The target was a Single Cache domain-containing protein from Thermodesulfobacteriota.

Target sequence: MKKAVLVLAIAVLFSFSHAHADDGKATPEDVYNLVLKAYEVIGTLGEESFPAFNDPKGEFVYKDTYVYVQRCPSEMMAHPFALDKLKGLDLDKKFEFNSRLCKASEQADGGWEQYYWPKPGETEPSRKVAYGIKVEGTPYTIFAGIYSDTAKIEELNKTLR

Starting binder sequence: MPVSPLLYDSLLLRLLEAARENPGLSVDEHIEATRRSFVFRRFFGDDPAAAEAFLARFRAVLQ

Folding the sequences together gives this model.
């Protein structure tokens, strides 16, 4: 039971798990840490890692960001919140942004791209910028994003260089 | 922290594919580009010995 969540409306910095102790907004650094952690896990375990990514309370959900995994450009392989809705869809045909997202991820250091997607627990789309990187030697690409009206993908991609 | 063998191989394959897309660079240029790259620094930045061991392996495969 987390009394610290009530204090978030008052003060943020007291003891926390990775859920709801801060302002709840992920940074690009949080995304890099989470995606590269997932990269290591997929690179080690392959598809045996997918139950960990599908867990909405798992180690790959942090603040308001989460990891998801595609077989780019068309197939959702793991998602902590939307796998049931997205599995079996052709994502390249369904979502105009998905080929852009997958193409950005093919760069040597990965890449950032923007699109609109609901935050977990919401129905209305918010502007999201996501970092993706392909795991060479596997068919999989790993993503996580931040919700931001102001983040510029050009500037985020410059920090990768 | 030690990089797992499968992660090591995955990173090596990624860098070999990037090298094939830039065939005009010398081996030394590929090694220096990798040393400075964002992904490499995040996986190896806390372990210089592992970083140099990886780069030696990458150099050997490039040649």
């Amino acid at each position: 039971m987390k009394k610290a969540v009530l204090v978030l409306a008052i003060a943020v910095l007291f003891s926390f798990s990775h859920a709801h102790a801060d302002d709840g907004k992920a940074t690009p650094e949080d995304v890099y840490n989470l995606v590269l952690k997932a990269y290591e896990v997929i690179g080690t375990l392959g598809e045996e890692s997918f139950p960990a990514f599908n867990d909405p309370k798992g180690e790959f959900v942090y603040k308001d960001t989460y990891v998801y995994v595609q077989r780019c450009p068309s197939e959702m392989m793991a998602h902590p919140f939307a796998l049931d809705k997205l599995k079996g869809l052709d994502l390249d045909k369904k979502f105009e942004f998905n080929s852009r997202l997958c193409k950005a991820s093919e760069q040597a250091d990965g890449g950032w791209e923007q699109y609109y997607w609901p935050k977990p627990g919401e129905t209305e789309p918010s502007r999201k910028v996501a970092y993706g990187i392909k795991v060479e030697g596997t068919p999989y690409t790993i993503f996580a994003g931040i919700y931001s009206d102001t983040a510029k993908i050009e500037e985020l991609n410059k920090t990768l260089r | 922290m030690p990089v797992s063998p499968l992660l090591y191989d995955s990173l090596l394959l990624r860098l070999l594919e990037a090298a094939r897309e830039n065939p005009g660079l010398s081996v030394d240029e590929h090694i220096e580009a990798t040393r400075r790259s964002f992904v490499f620094r995040r996986f190896f930045g806390d372990d210089p010995a592992a970083a140099e061991a990886f780069l030696a392996r990458f150099r050997a495969v490039l040649q």

All structures and outcomes described here are computational predictions, not laboratory measurements.

## Variant 1: position 7

The first mutation put threonine in place of Leu7, a residue in the binder's first helix that lay against the target's Tyr39 and Glu40. The variant ranked lower, and the starting design remained the parent sequence. No reliable binding pose emerged. In this background, the binder may have depended on the nonpolar surface lost with the shorter side chain.

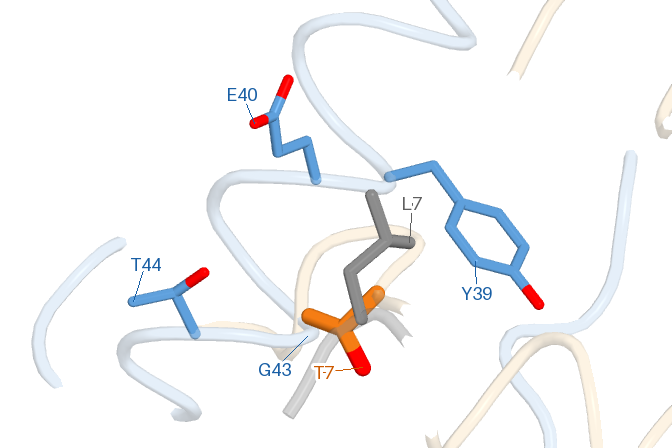
Threonine (orange) in place of binder Leu7 (gray), overlaid on the parent's pose, with target Tyr39 and Glu40 in blue. Only one of the repeated predictions is pictured each time, with dashes for its possible hydrogen bonds; the discussion ignores those that don't recur across predictions.

## Variant 2: positions 15 and 17

This variant carried tyrosine in place of Leu15 and arginine in place of Glu17, two first-helix residues that made no consistent contact with the target. Predicted binding was far stronger, and both mutations entered the parent sequence.

Arg17 formed a salt bridge with the target's Glu136 and a hydrogen bond to the backbone of its Glu106, whereas Tyr15 only grazed target Asp109. Elsewhere, binder Ser37 gained a hydrogen bond to that aspartate. Exchanging a negative charge for a positive one beside an acidic surface is a plausible explanation, although neither mutation was tested alone.

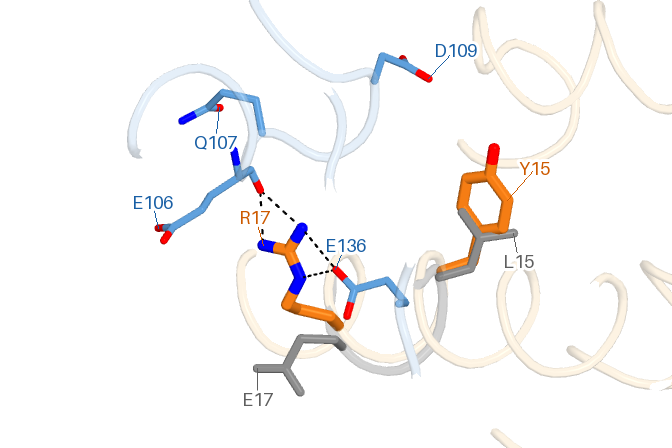
Tyrosine and arginine in place of binder Leu15 and Glu17, with target Glu106, Asp109 and Glu136.

## Variant 3: positions 7 and 14

Histidine in place of Leu7 was combined with tyrosine in place of Arg14. The leucine touched target Tyr39 and Glu40. The arginine, also in the first helix, hydrogen-bonded to the target's Tyr39 and the backbone of its Ala108 and Lys134, while resting against its Ile133 and Glu136.

The variant ranked far worse and was discarded. It could not be placed on the target with confidence. Tyrosine cannot reproduce arginine's several hydrogen bonds, which may explain the loss, but the histidine could also have contributed.

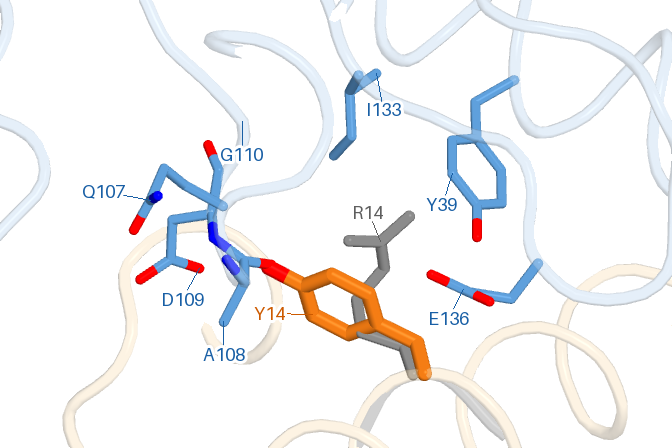
Tyrosine in place of binder Arg14, overlaid on the parent's pose, with target Tyr39, Ala108, Ile133 and Glu136.

## Variant 4: position 39

In the binder's third helix, tyrosine was put in place of Val39, which touched target Asp109 and hydrogen-bonded to it through the binder's backbone. Predicted affinity was far lower, so valine stayed.

The tyrosine kept that bond and reached the target's Leu36, Tyr39, Tyr131 and Ile133, but binder Ser37 lost its own bond to Asp109. The added contacts do not explain the decline; perhaps the large ring crowded this part of the interface.

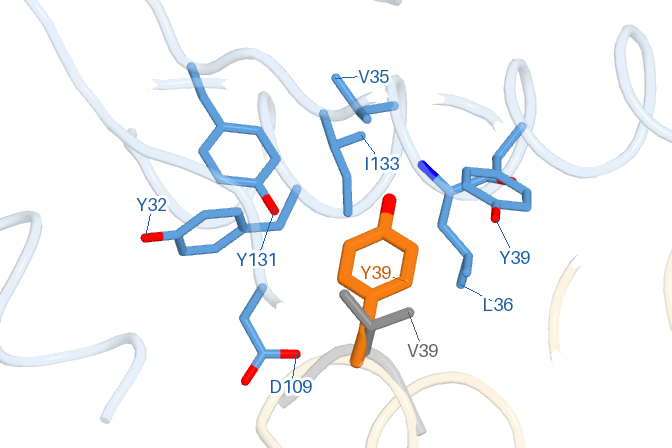
Tyrosine in place of binder Val39, with target Leu36, Tyr39, Asp109, Tyr131 and Ile133.

## Variant 5: position 39

Next came isoleucine in place of Val39, the same binder residue beside target Asp109. The ranking was essentially unchanged, and the mutation was not retained. Isoleucine preserved the backbone hydrogen bond and added contacts with target Leu36 and Ile133. The site apparently had room for one more carbon on a branched side chain, but gained nothing from it.

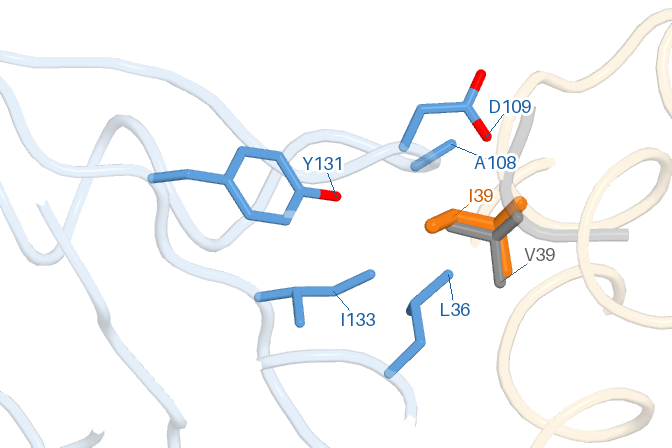
Isoleucine in place of binder Val39, with target Leu36, Asp109 and Ile133.

## Variant 6: positions 7 and 43

The binder received phenylalanine in place of Leu7 and lysine in place of Phe43. The leucine contacted target Tyr39 and Glu40, while Phe43, in the third helix, covered target Leu36 and Tyr39. This pair underperformed in silico and was dropped.

Phe7 kept the leucine's partners. Lys43 gave up both nonpolar contacts for a salt bridge with target Glu40, and binder Leu11 lost touch with target Tyr39. The ion pair probably did not repay the lost packing, though the two mutations were not separated.

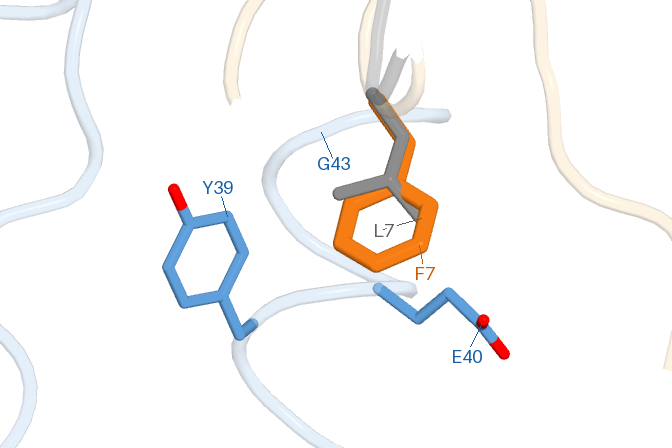
Phenylalanine in place of binder Leu7, with target Tyr39, Glu40 and Gly43.

## Variant 7: positions 10 and 38

Isoleucine in place of Ser10 accompanied tryptophan in place of Phe38. From the first helix, the serine hydrogen-bonded to target Tyr39 and the backbone of target Glu136. From the third, the phenylalanine nestled against the target's Tyr32, Asp109 and Leu160.

Predicted binding was far weaker, and the parent sequence stood. No dependable pose was found. Both replacements added bulk, so crowding at either site could have been responsible.

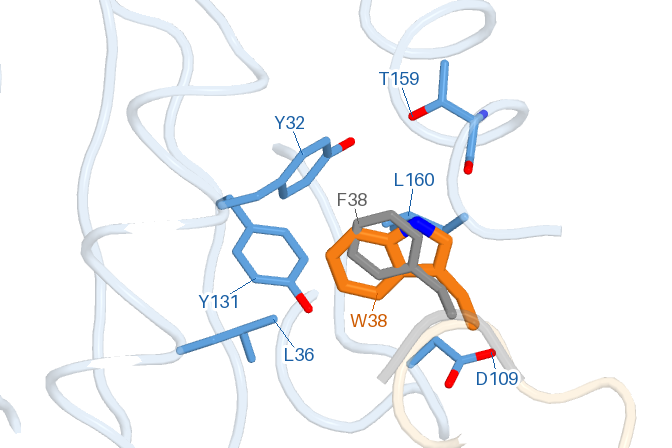
Tryptophan in place of binder Phe38, with target Tyr32, Asp109 and Leu160.

## Variant 8: position 38

A single mutation put aspartate in place of Phe38, whose ring lay among target Tyr32, Asp109 and Leu160. The variant ranked far lower and was set aside.

Of those partners, only Tyr32 remained. Binder Val39 also lost its hold on target Asp109, and binder Arg42 its salt bridge with target Glu29. Removing a hydrophobic ring and bringing a negative charge near Asp109 probably unsettled this stretch of the third helix.

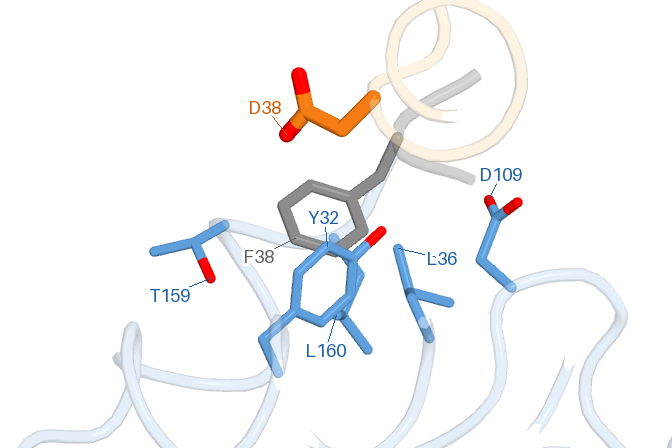
Aspartate in place of binder Phe38, with target Tyr32, Asp109 and Leu160.

## Variant 9: positions 11 and 14

This variant had tyrosine in place of Leu11 and aspartate in place of Arg14. Both original residues touched target Tyr39, and the arginine also bonded to the target's backbone at Ala108 and Lys134. It underperformed by a wide margin in silico, and neither mutation was kept.

The binding pose was uncertain. Aspartate cannot donate arginine's hydrogen bonds and might have repelled target Glu136. Both variants lacking Arg14 thus ranked far worse, although each carried a second mutation.

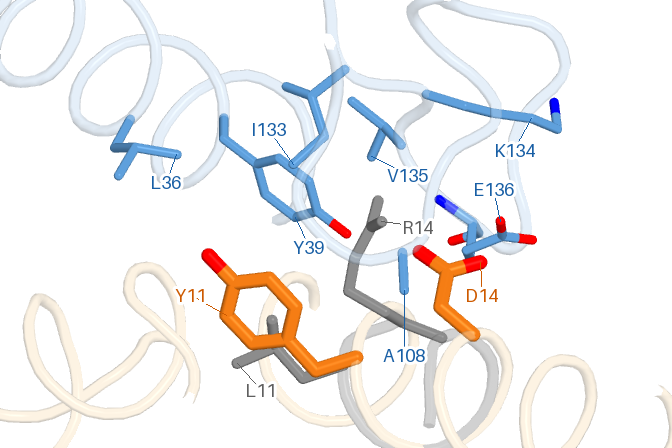
Tyrosine and aspartate in place of binder Leu11 and Arg14, overlaid on the parent's pose, with target Tyr39, Ala108, Lys134 and Glu136.

## Variant 10: position 6

Near the beginning of the first helix, glycine was put in place of Leu6, which only brushed target Gly43 and Thr44. The variant ranked higher and became the parent sequence.

Gly6 made just a glancing contact with Gly43, while binder Ser10 settled against target Tyr39. Removing a little-used side chain may have let the helix sit more snugly, even though glycine usually destabilizes helices.

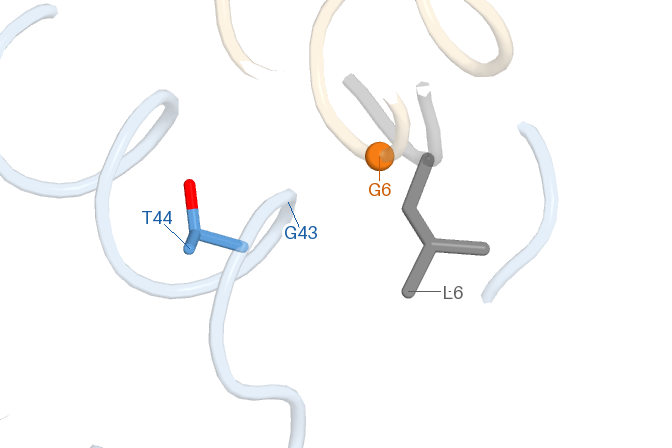
Glycine in place of binder Leu6, with target Gly43 and Thr44.

## Variant 11: position 37

In the loop before the third helix, arginine was tried in place of Ser37, which hydrogen-bonded to target Asp109. Predicted affinity held about level, and serine was kept. The arginine formed a salt bridge with the same aspartate and touched target Ala108, apparently trading one polar interaction for another of similar worth.

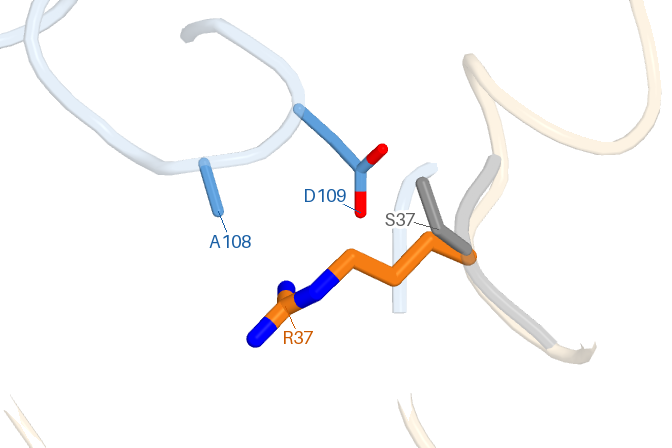
Arginine in place of binder Ser37, with target Ala108 and Asp109.

## Variant 12: position 42

Methionine was introduced in place of Arg42, a third-helix residue that paired with target Glu29, hydrogen-bonded to target Asn33 and leaned on target Leu36. Predicted binding was weaker, so arginine remained.

Methionine lay against the target's Tyr32 and Leu36 but made neither polar interaction, and the bond from binder Ser37 to target Asp109 also vanished. Nonpolar contact alone seemed unable to replace arginine's charged tip.

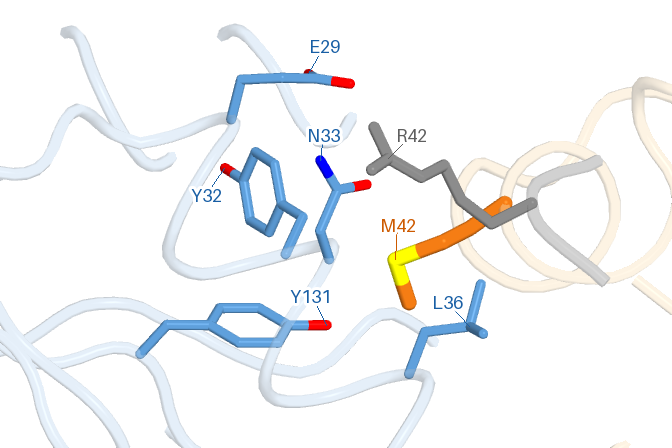
Methionine in place of binder Arg42, with target Glu29, Tyr32, Asn33 and Leu36.

## Variant 13: position 7

Threonine in place of Leu7 was tested again, now in a binder containing Gly6, Tyr15 and Arg17. The leucine still rested on target Tyr39 and Glu40. This variant outperformed the parent sequence in silico and replaced it.

Thr7 kept contact with Tyr39 and hydrogen-bonded to Glu40. Binder Ser4 also gained bonds to that glutamate through its side chain and backbone, and binder Arg42 reached target Tyr32. The same mutation had ranked lower in the first variant, so its effect depended on context. The neighboring glycine or the added grip of Arg17 may have made this polar arrangement accessible.

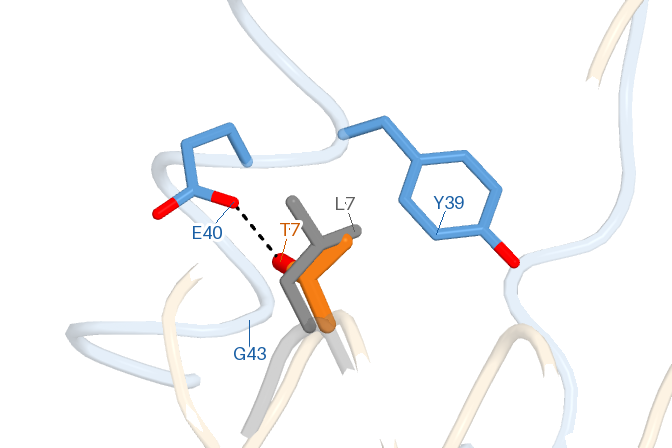
Threonine in place of binder Leu7, with target Tyr39, Glu40 and Gly43.

## Variant 14: position 10

Leucine was put in place of Ser10, the binder residue hydrogen-bonded to the target's Tyr39 and Glu136 backbone. The variant ranked about the same and was not carried forward.

Both bonds disappeared, but leucine met target Gly137 and Thr138, and binder Thr7 engaged target Glu40 more fully. The new contacts presumably offset the lost ones.

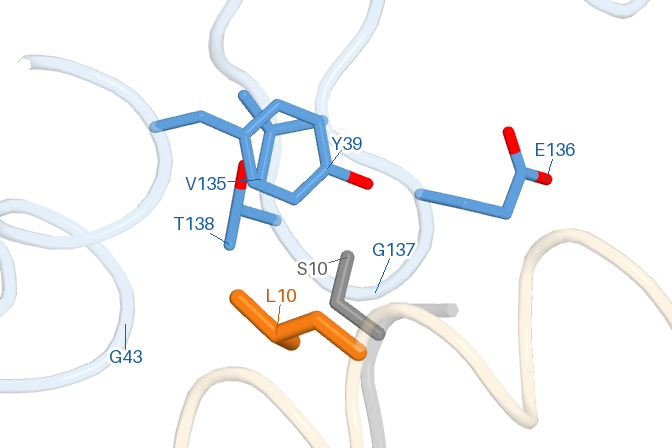
Leucine in place of binder Ser10, with target Tyr39, Glu136, Gly137 and Thr138.

## Variant 15: position 10

Histidine in place of Ser10 altered the same link to target Tyr39 and Glu136. Predicted binding was comparable, leaving the parent sequence unchanged. The ring lay against target Tyr39, Val135 and Thr138, and binder Thr7 gained a bond to the backbone of target Glu40. Again, other contacts seemed able to substitute for serine's hydrogen bonds.

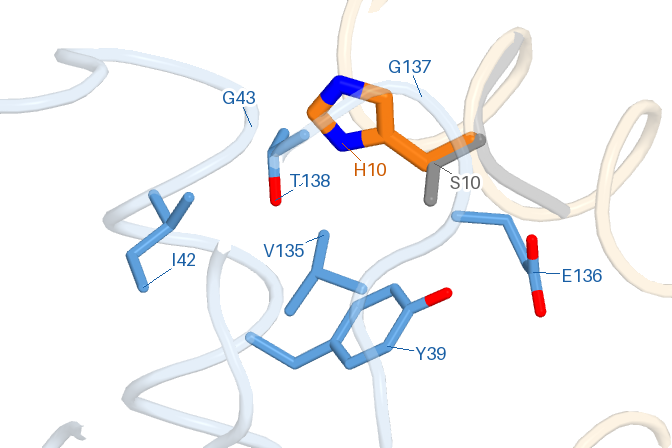
Histidine in place of binder Ser10, with target Tyr39, Val135 and Thr138.

## Variant 16: position 41

The next mutation put asparagine in place of Arg41, a third-helix residue with no lasting target contact. The ranking hardly moved, and arginine was retained. Asparagine was equally disengaged, which probably explains the indifference. Elsewhere, binder Met1 gained contact with target Leu36, and binder Arg42 lost contact with target Tyr32.

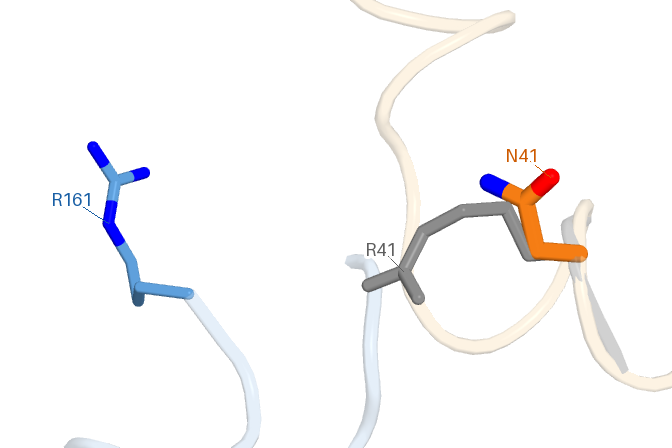
Asparagine in place of binder Arg41, with target Arg161.

## Variant 17: position 10

Tyrosine was then tried in place of Ser10, between the serine's target partners Tyr39 and Glu136. Predicted affinity was far lower, and the mutation was rejected. There was no trustworthy pose from which to read contacts. Since leucine and histidine had been tolerated, the longer tyrosine probably exceeded the available space.

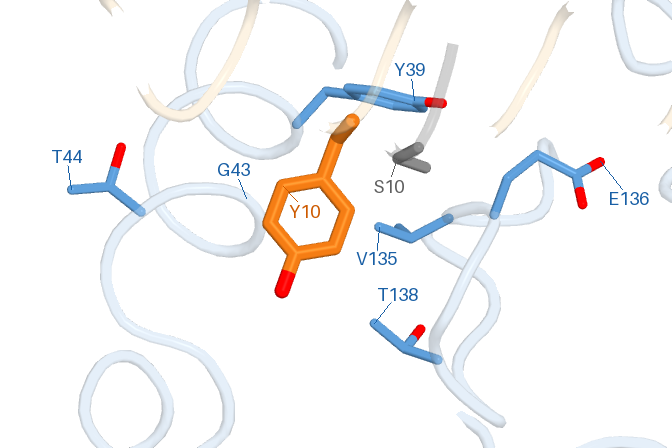
Tyrosine in place of binder Ser10, with target Tyr39, Val135, Glu136 and Thr138.

## Variant 18: position 4

In the binder's opening loop, asparagine was put in place of Ser4, which hydrogen-bonded to target Glu40 and Thr44. The variant ranked on a par with the parent sequence and was not adopted.

Asparagine bonded to Thr44 and the backbone of Glu40. Binder Thr7 lost its hydrogen bond to that glutamate, while binder Phe43 gained contact with it, suggesting a roughly even exchange.

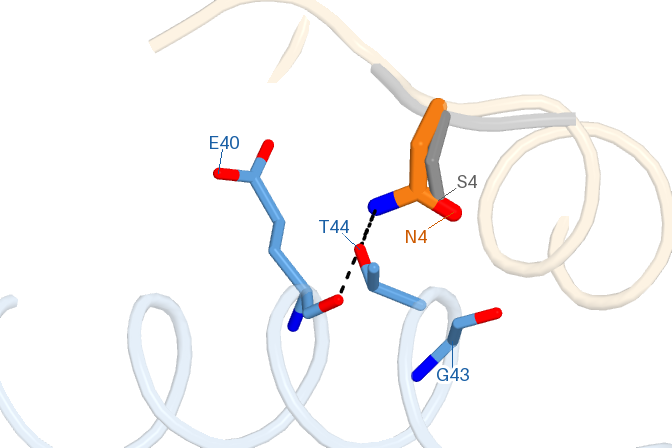
Asparagine in place of binder Ser4, with target Glu40 and Thr44.

## The final design and what the predictions favored

The best design overall was variant 13, which ranked far higher than the start. It carried glycine in place of Leu6, threonine in place of Leu7, tyrosine in place of Leu15 and arginine in place of Glu17, and its interface was predicted with confidence.

Final binder sequence: MPVSPGTYDSLLLRYLRAARENPGLSVDEHIEATRRSFVFRRFFGDDPAAAEAFLARFRAVLQ

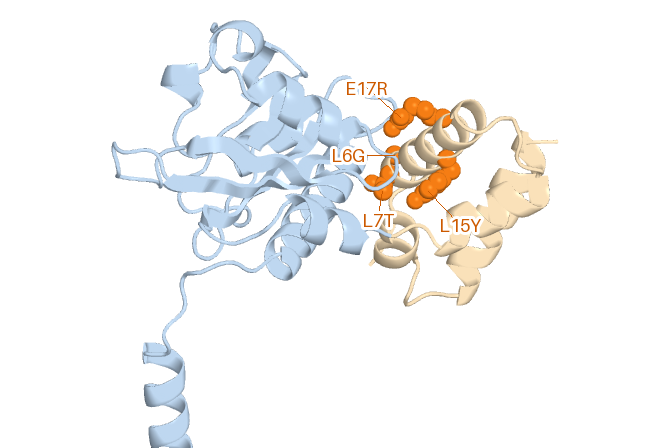
The final complex, with the target in pale blue, the binder in pale orange and side chains that differ from the start as orange spheres.

The predictions favored a binder that covered the target's Tyr32, Leu36 and Tyr39 with nonpolar side chains and met the surrounding polar groups with arginines. Binder Leu11, Phe38 and Phe43 supplied the packing. Binder Arg14 bonded to the target's backbone, while Arg17 and Arg42 paired with target Glu136 and Glu29, respectively. Of these six binder positions, only 38 and 42 were tested singly.

Near target Glu40 and Thr44, the favored binder residues were small or polar: serine or asparagine at position 4, glycine at 6 and, once the other retained mutations were present, threonine at 7. Position 10 accepted serine, leucine or histidine, position 37 serine or arginine, and position 39 valine or isoleucine. The predictions disfavored tyrosine at binder positions 10 and 39, aspartate at 38 and methionine at 42, and paired mutations suggested caution in replacing Arg14 or Phe43.